# Mutations in a nanobody modelled against a FlgD/Vpr Ig-like domain

Target, a FlgD/Vpr Ig-like domain-containing protein from a Gemmatimonadota bacterium: MHANAPNPFNAETIISFDLPDAGEARLAVFNLAGQQVAQLIDRPLDAGHHTYRWNARTDDGRPLATGVYLYRLEALGMIRSGKRLLLR

Starting binder, a nanobody (VHH): QVQLQESGGGLVQAGGSLRLSCAASGYTDGIDVMGWYRQAPGKEREFVAAIDDDGRTVYADSVKGRFTISRDNAKNTVYLQMNSLKPEDTAVYYCAAVILKPRIAVYWGQGTQVTVSS

Structure prediction before any mutation:
Amino acid sequence: MHANAPNPFNAETIISFDLPDAGEARLAVFNLAGQQVAQLIDRPLDAGHHTYRWNARTDDGRPLATGVYLYRLEALGMIRSGKRLLLR
Amino acid sequence: QVQLQESGGGLVQAGGSLRLSCAASGYTDGIDVMGWYRQAPGKEREFVAAIDDDGRTVYADSVKGRFTISRDNAKNTVYLQMNSLKPEDTAVYYCAAVILKPRIAVYWGQGTQVTVSS
Repeated sequence: MHANAPNPFNAETIISFDLPDAGEARLAVFNLAGQQVAQLIDRPLDAGHHTYRWNARTDDGRPLATGVYLYRLEALGMIRSGKRLLLR
Repeated sequence: QVQLQESGGGLVQAGGSLRLSCAASGYTDGIDVMGWYRQAPGKEREFVAAIDDDGRTVYADSVKGRFTISRDNAKNTVYLQMNSLKPEDTAVYYCAAVILKPRIAVYWGQGTQVTVSS
């Protein structure tokens, strides 16, 4: 509850993706200065559908400020990206 | 590949208004987000406001109710209407643009000075 109150932007904190094969996956969040603020996944994942709820916090547990954040998923030699407009 | 040019900065008295503009040129078709950050001397660059390609906006708490971000997609230009300016708003204002595809890229303008005198 503390990371994101329910609102349209909070509904957009769920990150979903499909992996056609098992493999290493890395999911990280960056600010617009290019600094990594969180690493959400860095481990092997099975093939299939994956859902991860991002709590809008840094790796040391601090809440992120209002702003624009970018996520980057690297898996199976591919890169996927998205954005989140975080309202506090 | 994207160039951002800010304009509209200047000197204004407290309580006054300014409108900043940021025009994007180059490979602009992929811009997903445009926004404004500011940096006062001796401080880190801080978020001000952003607008995405769907028109959704977010504002820093310090500017809510006083600043309005808007966009003209036909001109690839974003605007920041700044009302009720305070000396604390004095900073260099930087435009940013984010492209997500094919790879994430973030572009910054050169900045425009806003000075609010008391």

The site is largely a face of the target's strands, where Val68, Leu70 and Leu85 lie alongside Lys83, with Leu32 contributed by a loop. The nanobody meets it with all three complementarity-determining regions (CDRs) and framework residues Tyr37, Phe47 and Trp108. Both chains are numbered sequentially, without an antibody numbering scheme, and all mutations are in the binder.

None of these binders has been made or assayed; every structure and binding effect is computed.

## 1. Positions 96 and 100

This design carries lysine in place of Ala96 and proline in place of Leu100, both in CDR3. Ala96 grazes target Leu32, and Leu100 rests on target Gly82 and Lys83.

With both introduced, the predicted verdict is severe impairment, and the starting design remains the running best. No reliable pose emerges. A charge beside leucine or a proline constraining the loop could each be responsible.

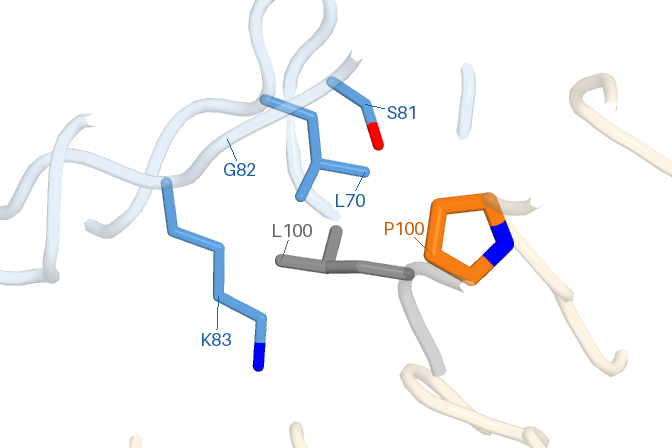
Proline in place of Leu100 near target Leu70, Gly82 and Lys83, with the old side chain gray, the new one orange and target residues blue. The close-ups each come from a single predicted structure, whose polar contacts are dashed; the text counts only contacts that most of the models share.

## 2. Position 98

The mutation is glutamine in place of Val98, a CDR3 residue lying against target Leu32 and Leu70.

It renders the modelled binder far less sticky and is dropped. The complex has no well-defined pose, probably because a longer, polar side chain finds no hydrogen-bond partner between two leucines.

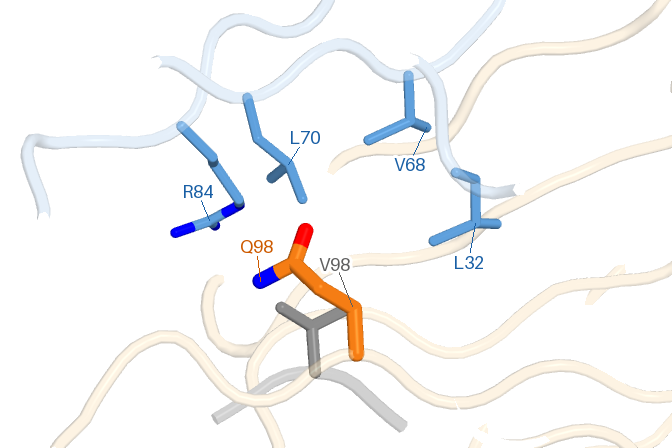
Glutamine in place of Val98, with target Leu32, Val68, Leu70 and Arg84.

## 3. Position 57

Here CDR2 has alanine in place of Thr57, which makes no steady contact with the target.

The variant is predicted to associate about as readily as the running best, which is retained. Alanine makes no steady contact either, suggesting that this side chain matters little to the interface.

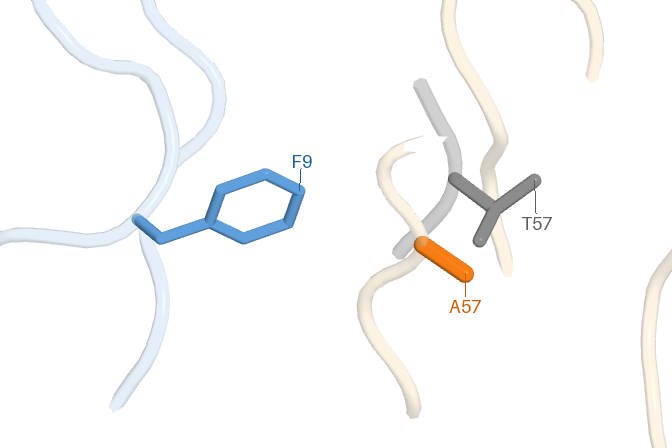
Alanine in place of Thr57, shown with target Phe9.

## 4. Positions 52 and 53

This design puts serine in place of both Asp52 and Asp53 in CDR2. Asp52 lies against target Lys83 and Leu85, while Asp53 only brushes Lys83.

The pair appears detrimental to predicted binding and is not kept. The pose becomes uncertain. Removing two negative charges near a lysine is a plausible cause, although their shares cannot be separated.

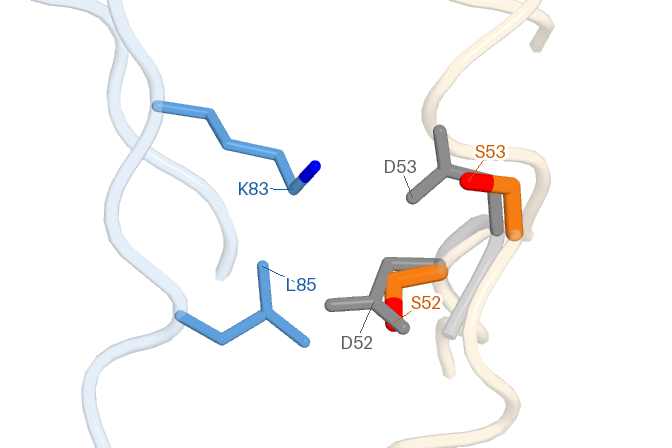
Serines in place of Asp52 and Asp53, overlaid on the earlier design's pose, with target Lys83 and Leu85.

## 5. Positions 52 and 56

Tyrosine goes in place of both Asp52 and Arg56 in CDR2. The aspartate contacts target Lys83 and Leu85; the arginine has only a glancing contact with Leu85.

If both are introduced, binding is expected to be greatly impaired, so the running best stands. No dependable pose is found. Two large rings may crowd the loop, and the charge beside target Lys83 is again missing.

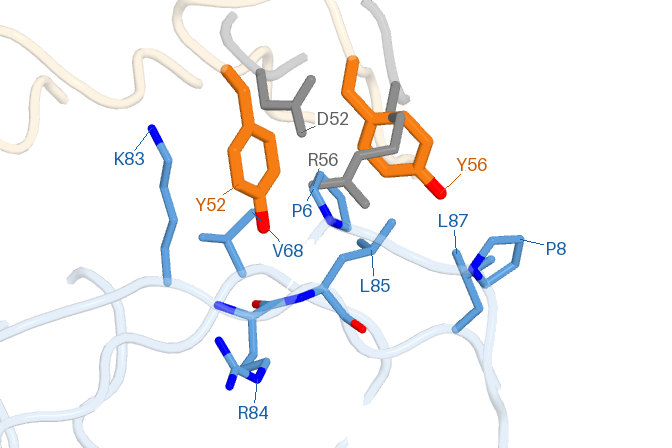
Tyrosines in place of Asp52 and Arg56, with target residues including Pro8, Lys83 and Leu85.

## 6. Positions 100 and 104

CDR3 receives isoleucine in place of Leu100, which contacts target Gly82 and Lys83, and methionine in place of Ile104, which contacts target Leu70 and Ser81.

The modelled binder is about as sticky as before, and neither mutation is adopted. Both new residues keep their predecessors' partners, so these positions seem to tolerate nonpolar side chains of similar size.

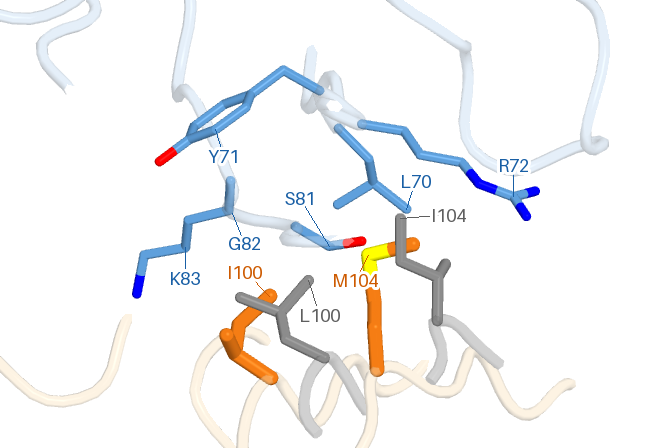
Isoleucine in place of Leu100 and methionine in place of Ile104, with target Leu70, Ser81, Gly82 and Lys83.

## 7. Position 33

This design has tryptophan in place of Val33, a CDR1 residue seated against target Val68 and Lys83.

It is predicted to associate much less readily than the running best and is set aside. No convincing pose results; the indole ring is probably too large for the space valine occupies.

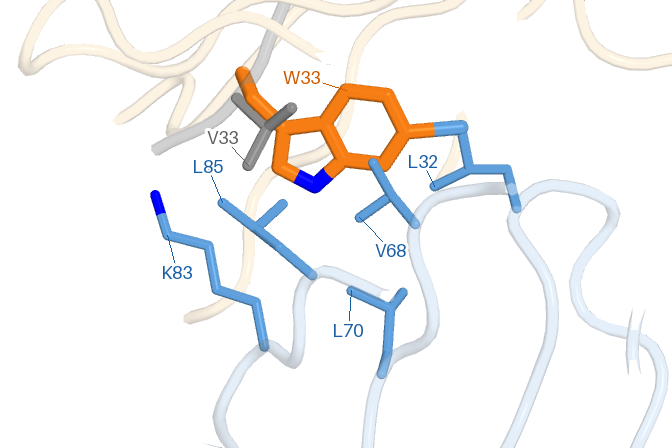
Tryptophan in place of Val33, with target Val68, Leu70, Lys83 and Leu85.

## 8. Position 52

The single mutation is phenylalanine in place of Asp52, the CDR2 neighbour of target Lys83 and Leu85.

It appears detrimental in the model and is discarded. The pose is unresolved. A ring could in principle suit the leucine, but it seems a poor substitute for a small acid beside the lysine.

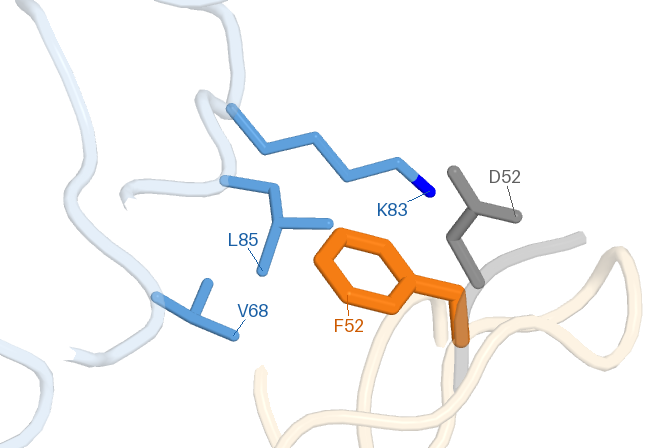
Phenylalanine in place of Asp52, with target Val68, Lys83 and Leu85.

## 9. Position 56

Here CDR2 has asparagine in place of Arg56, which makes only marginal contact with target Leu85.

With this mutation the predicted verdict is improvement, and the design becomes the running best. Asn56 settles against target Pro8, as does binder Val58, while binder Asp52 gains a hydrogen bond to target Asn7. A shorter, uncharged side chain probably lets CDR2 approach this target loop, and may also relieve repulsion from target Lys83.

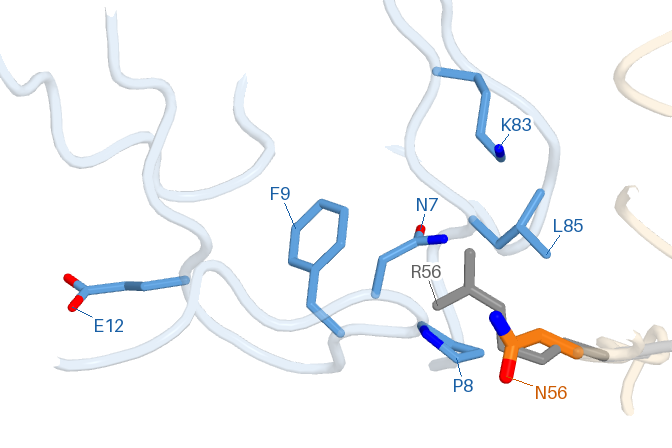
Asparagine in place of Arg56, with target Asn7, Pro8, Lys83 and Leu85.

## 10. Position 52

The mutation is asparagine in place of Asp52. In the running best, this aspartate hydrogen-bonds to target Asn7, lies against target Lys83 and Leu85, and forms a salt bridge with the lysine.

The change renders the binder far less sticky in the prediction and is rejected. No reliable pose remains. Asparagine nearly matches aspartate in shape, which points to the negative charge as the important property.

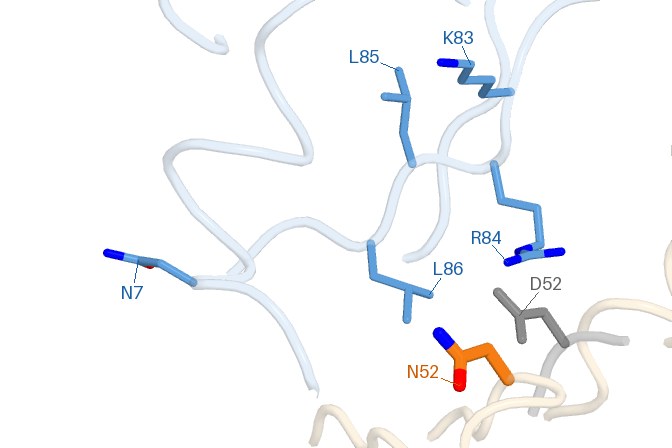
Asparagine in place of Asp52, with target Asn7, Lys83 and Leu85.

## 11. Positions 52 and 59

This CDR2 design combines glutamine in place of Asp52 with methionine in place of Tyr59. Asp52 engages target Asn7, Lys83 and Leu85, whereas Tyr59 merely skims target Thr66.

The variant is expected to associate far less readily than the running best, and neither mutation is kept. Its pose is uncertain. Losing the charge at 52 could suffice, though methionine may also contribute.

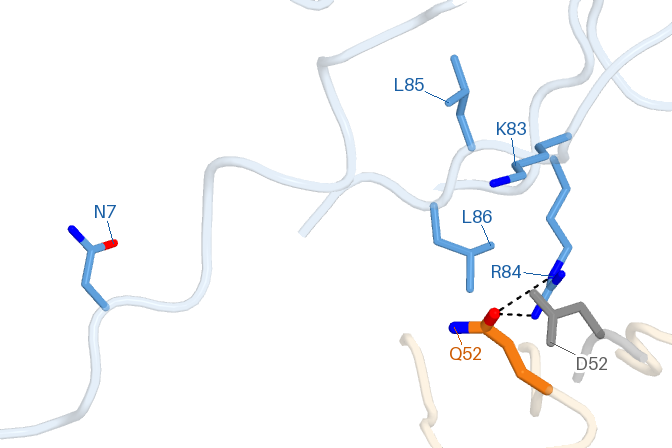
Glutamine in place of Asp52, with target Asn7, Lys83 and Leu85.

## 12. Positions 32 and 33

CDR1 receives glutamate in place of Asp32 and phenylalanine in place of Val33. Asp32, initially salt-bridged to target Lys83, now only grazes it; Val33 contacts target Val68 and Lys83.

The pair appears highly detrimental to computed binding and is dropped. No clear pose emerges. As with tryptophan, a ring at 33 may be too bulky, but the effect of glutamate is not isolated.

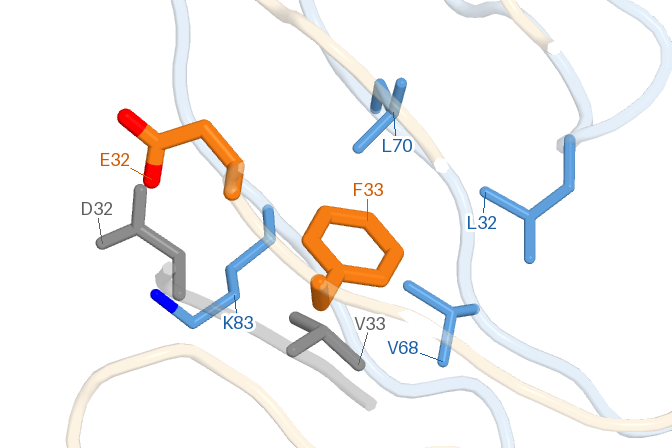
Glutamate in place of Asp32 and phenylalanine in place of Val33, with target Val68, Leu70 and Lys83.

## 13. Positions 57 and 58

Isoleucine goes in place of both Thr57 and Val58 in CDR2. Thr57 now brushes target Pro8, and Val58 lies against target Pro8, Leu85 and Leu87.

If both are introduced, the computed verdict is improvement, giving a new running best. Ile57 still only brushes the proline, while Ile58 keeps valine's partners and adds target Gly67. Fuller packing by the extra carbon at 58 is a plausible explanation, although neither mutation is examined alone.

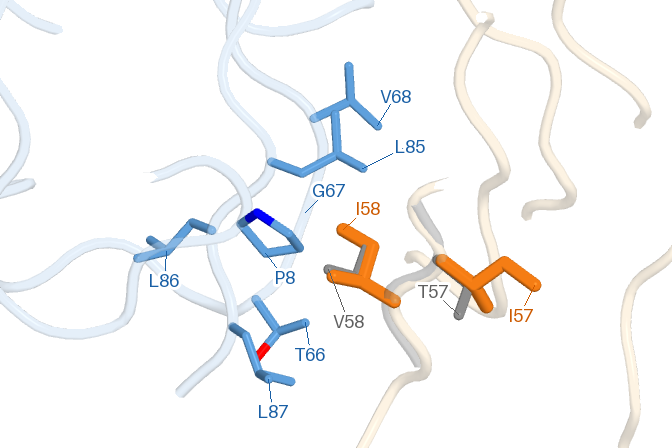
Isoleucines in place of Thr57 and Val58, with target Pro8, Gly67, Leu85 and Leu87.

## 14. Positions 98 and 100

This CDR3 design has isoleucine in place of Val98 and lysine in place of Leu100. Val98 contacts target Leu32 and Leu70, and Leu100 lies along target Ser81, Gly82 and Lys83.

Together they make the modelled binder less sticky and are not retained. The pose shifts: Ile98 trades target Leu70 for Arg84, and Lys100 has no steady partner. Binder Asp32 and Val33 also meet target Arg84, the former through a salt bridge, but Val33 leaves its earlier partners and binder Asp52 loses its bond to target Asn7. Extra bulk at 98 or repulsion between the lysines could drive the shift.

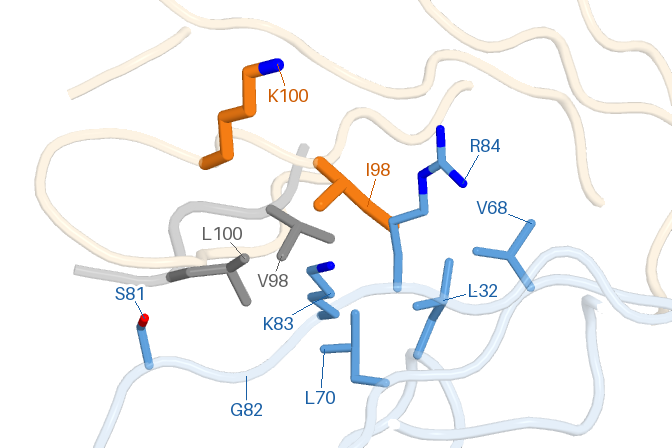
Isoleucine in place of Val98 and lysine in place of Leu100, with target Leu32, Leu70, Lys83 and Arg84.

## 15. Positions 103 and 106

CDR3 receives aspartate in place of Arg103, which has no steady target contact, and isoleucine in place of Val106, which rests on target Leu32.

The design is predicted to associate more readily than the running best and replaces it. Asp103 forms a salt bridge with target Arg72 and contacts target Ile79, while Ile106 spans target Leu32 and Leu70. Binder Ile104 also reaches target Arg72, and binder Asp54 pairs with target Lys83. Better charge matching and fuller nonpolar packing may both contribute.

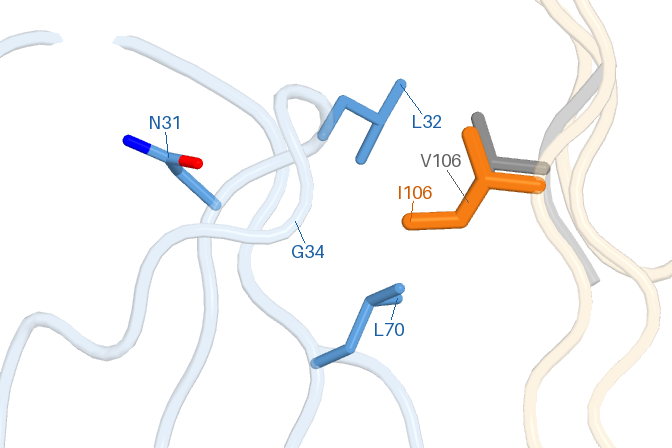
Isoleucine in place of Val106, with target Asn31, Leu32, Gly34 and Leu70.

## 16. Positions 54 and 56

The CDR2 mutations are glutamate in place of Asp54, which is salt-bridged to target Lys83, and serine in place of Asn56, which contacts target Pro8.

They appear inconsequential for predicted binding, and the running best is unchanged. Glu54 preserves the salt bridge. Ser56 stays on the proline and adds a hydrogen bond to the backbone of target Asn7, without evident net gain. Either acid seems acceptable at 54, as does either small polar residue at 56.

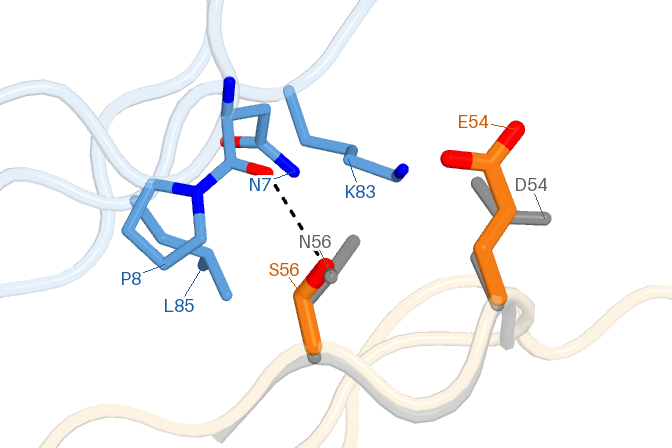
Glutamate in place of Asp54 and serine in place of Asn56, with target Asn7, Pro8 and Lys83.

## 17. Position 103

This design has glycine in place of Asp103, the CDR3 residue that pairs with target Arg72 and touches target Ile79.

With glycine the predicted verdict is impairment, so aspartate stays. Gly103 makes a backbone hydrogen bond to target Ser81, but both former contacts disappear, and binder Leu100 loses its contact with that serine. The result suggests that the acidic side chain contributes, although added loop flexibility may also matter.

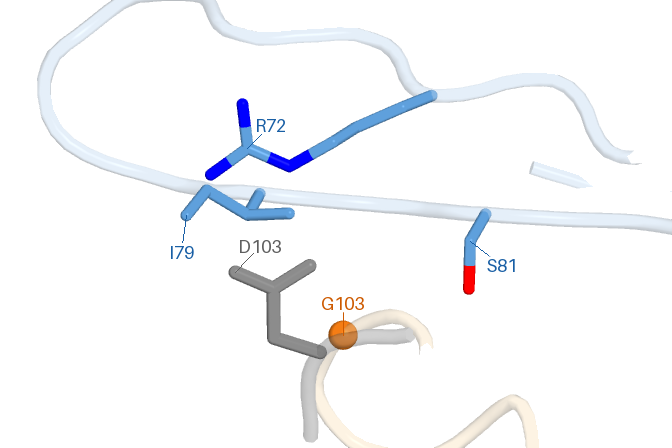
Glycine in place of Asp103, with target Arg72, Ile79 and Ser81.

## 18. Positions 59 and 104

The mutations are leucine in place of Tyr59 in CDR2 and asparagine in place of Ile104 in CDR3. Tyr59 skims target Thr66 and Leu87, while Ile104 lies against target Leu70, Arg72 and Ser81.

They render the modelled binder much less sticky and are discarded. Leu59 brushes only the threonine. Asn104 keeps target Leu70 and hydrogen-bonds to Ser81 but no longer reaches Arg72. Binder Asp52 and Asp53 lose their salt bridges to target Lys83, and Asp52 its bond to target Asn7. Reduced nonpolar packing at 104 or a disturbed CDR2 could each explain the decline.

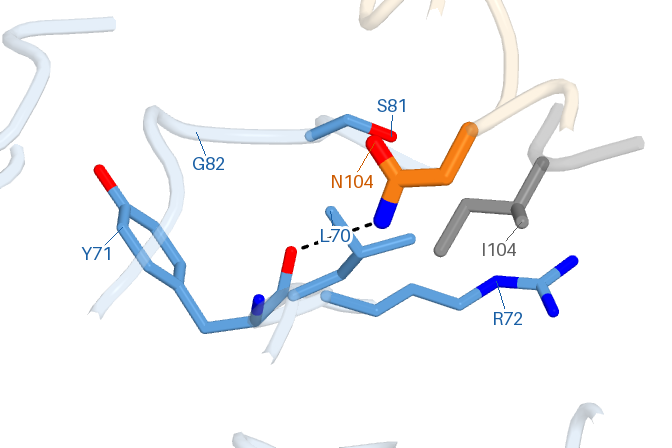
Asparagine in place of Ile104, with target Leu70, Arg72 and Ser81.

## 19. Position 52

This design carries serine in place of Asp52 alone. The aspartate hydrogen-bonds to target Asn7, pairs with target Lys83 and contacts target Leu85.

It is predicted to associate far less readily than the running best and is not kept. Ser52 still touches target Lys83 and Leu85 but makes neither polar interaction. Binder Asp54 loses its salt bridge, and binder Asn56 and Ile58 leave target Pro8. Asp52 thus seems to hold much of CDR2 against the target.

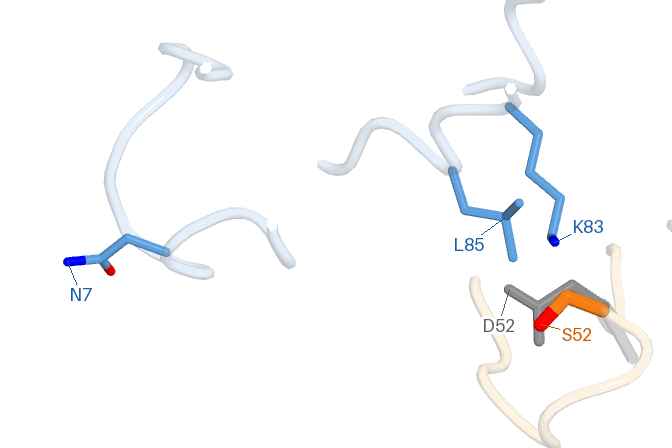
Serine in place of Asp52, with target Asn7, Lys83 and Leu85.

## The best design and what the target favors

The best overall is design 15, which carries Asn56, Ile57, Ile58, Asp103 and Ile106. Its interface is modelled with confidence, and its predicted binding is far better than that of the starting nanobody.

Final sequence: QVQLQESGGGLVQAGGSLRLSCAASGYTDGIDVMGWYRQAPGKEREFVAAIDDDGNIIYADSVKGRFTISRDNAKNTVYLQMNSLKPEDTAVYYCAAVILKPDIAIYWGQGTQVTVSS

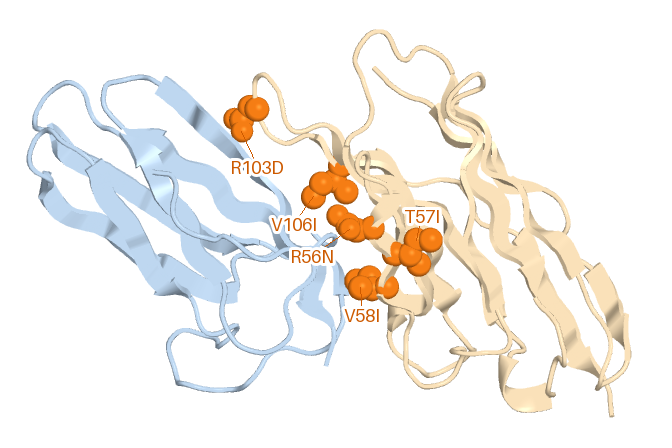
The whole final complex, with the target pale blue, the binder pale orange and side chains that differ from the start as orange spheres.

The predictions favor acids facing the target's basic residues. Binder Asp52, Asp53 and Asp54 all pair with target Lys83, and Asp103 pairs with target Arg72. Asp52, which also bonds to target Asn7, has the strongest support, since every design replacing it fares worse. Position 54 appears to accept glutamate.

Elsewhere they favor medium-sized aliphatic side chains. Binder Val98 and Ile106 cover target Leu32 and Leu70, with framework Tyr37 and Trp108 also on Leu32 and Phe47 on target Thr66 and Gly67. Binder Val33 fits against target Val68 and Lys83, and Ile58 meets target Pro8, Gly67, Leu85 and Leu87. Binder Leu100 and Ile104 lie along the target's strands and seem to tolerate similar nonpolar residues. Beside target Pro8, position 56 is best kept small and polar.

The predictions argue against a neutral residue at binder position 52, arginine at 56, glutamine at 98, glycine at 103 and aromatic bulk at 33. Proline or lysine at 100 and asparagine at 104 are also suspect, although each occurs only alongside a second mutation.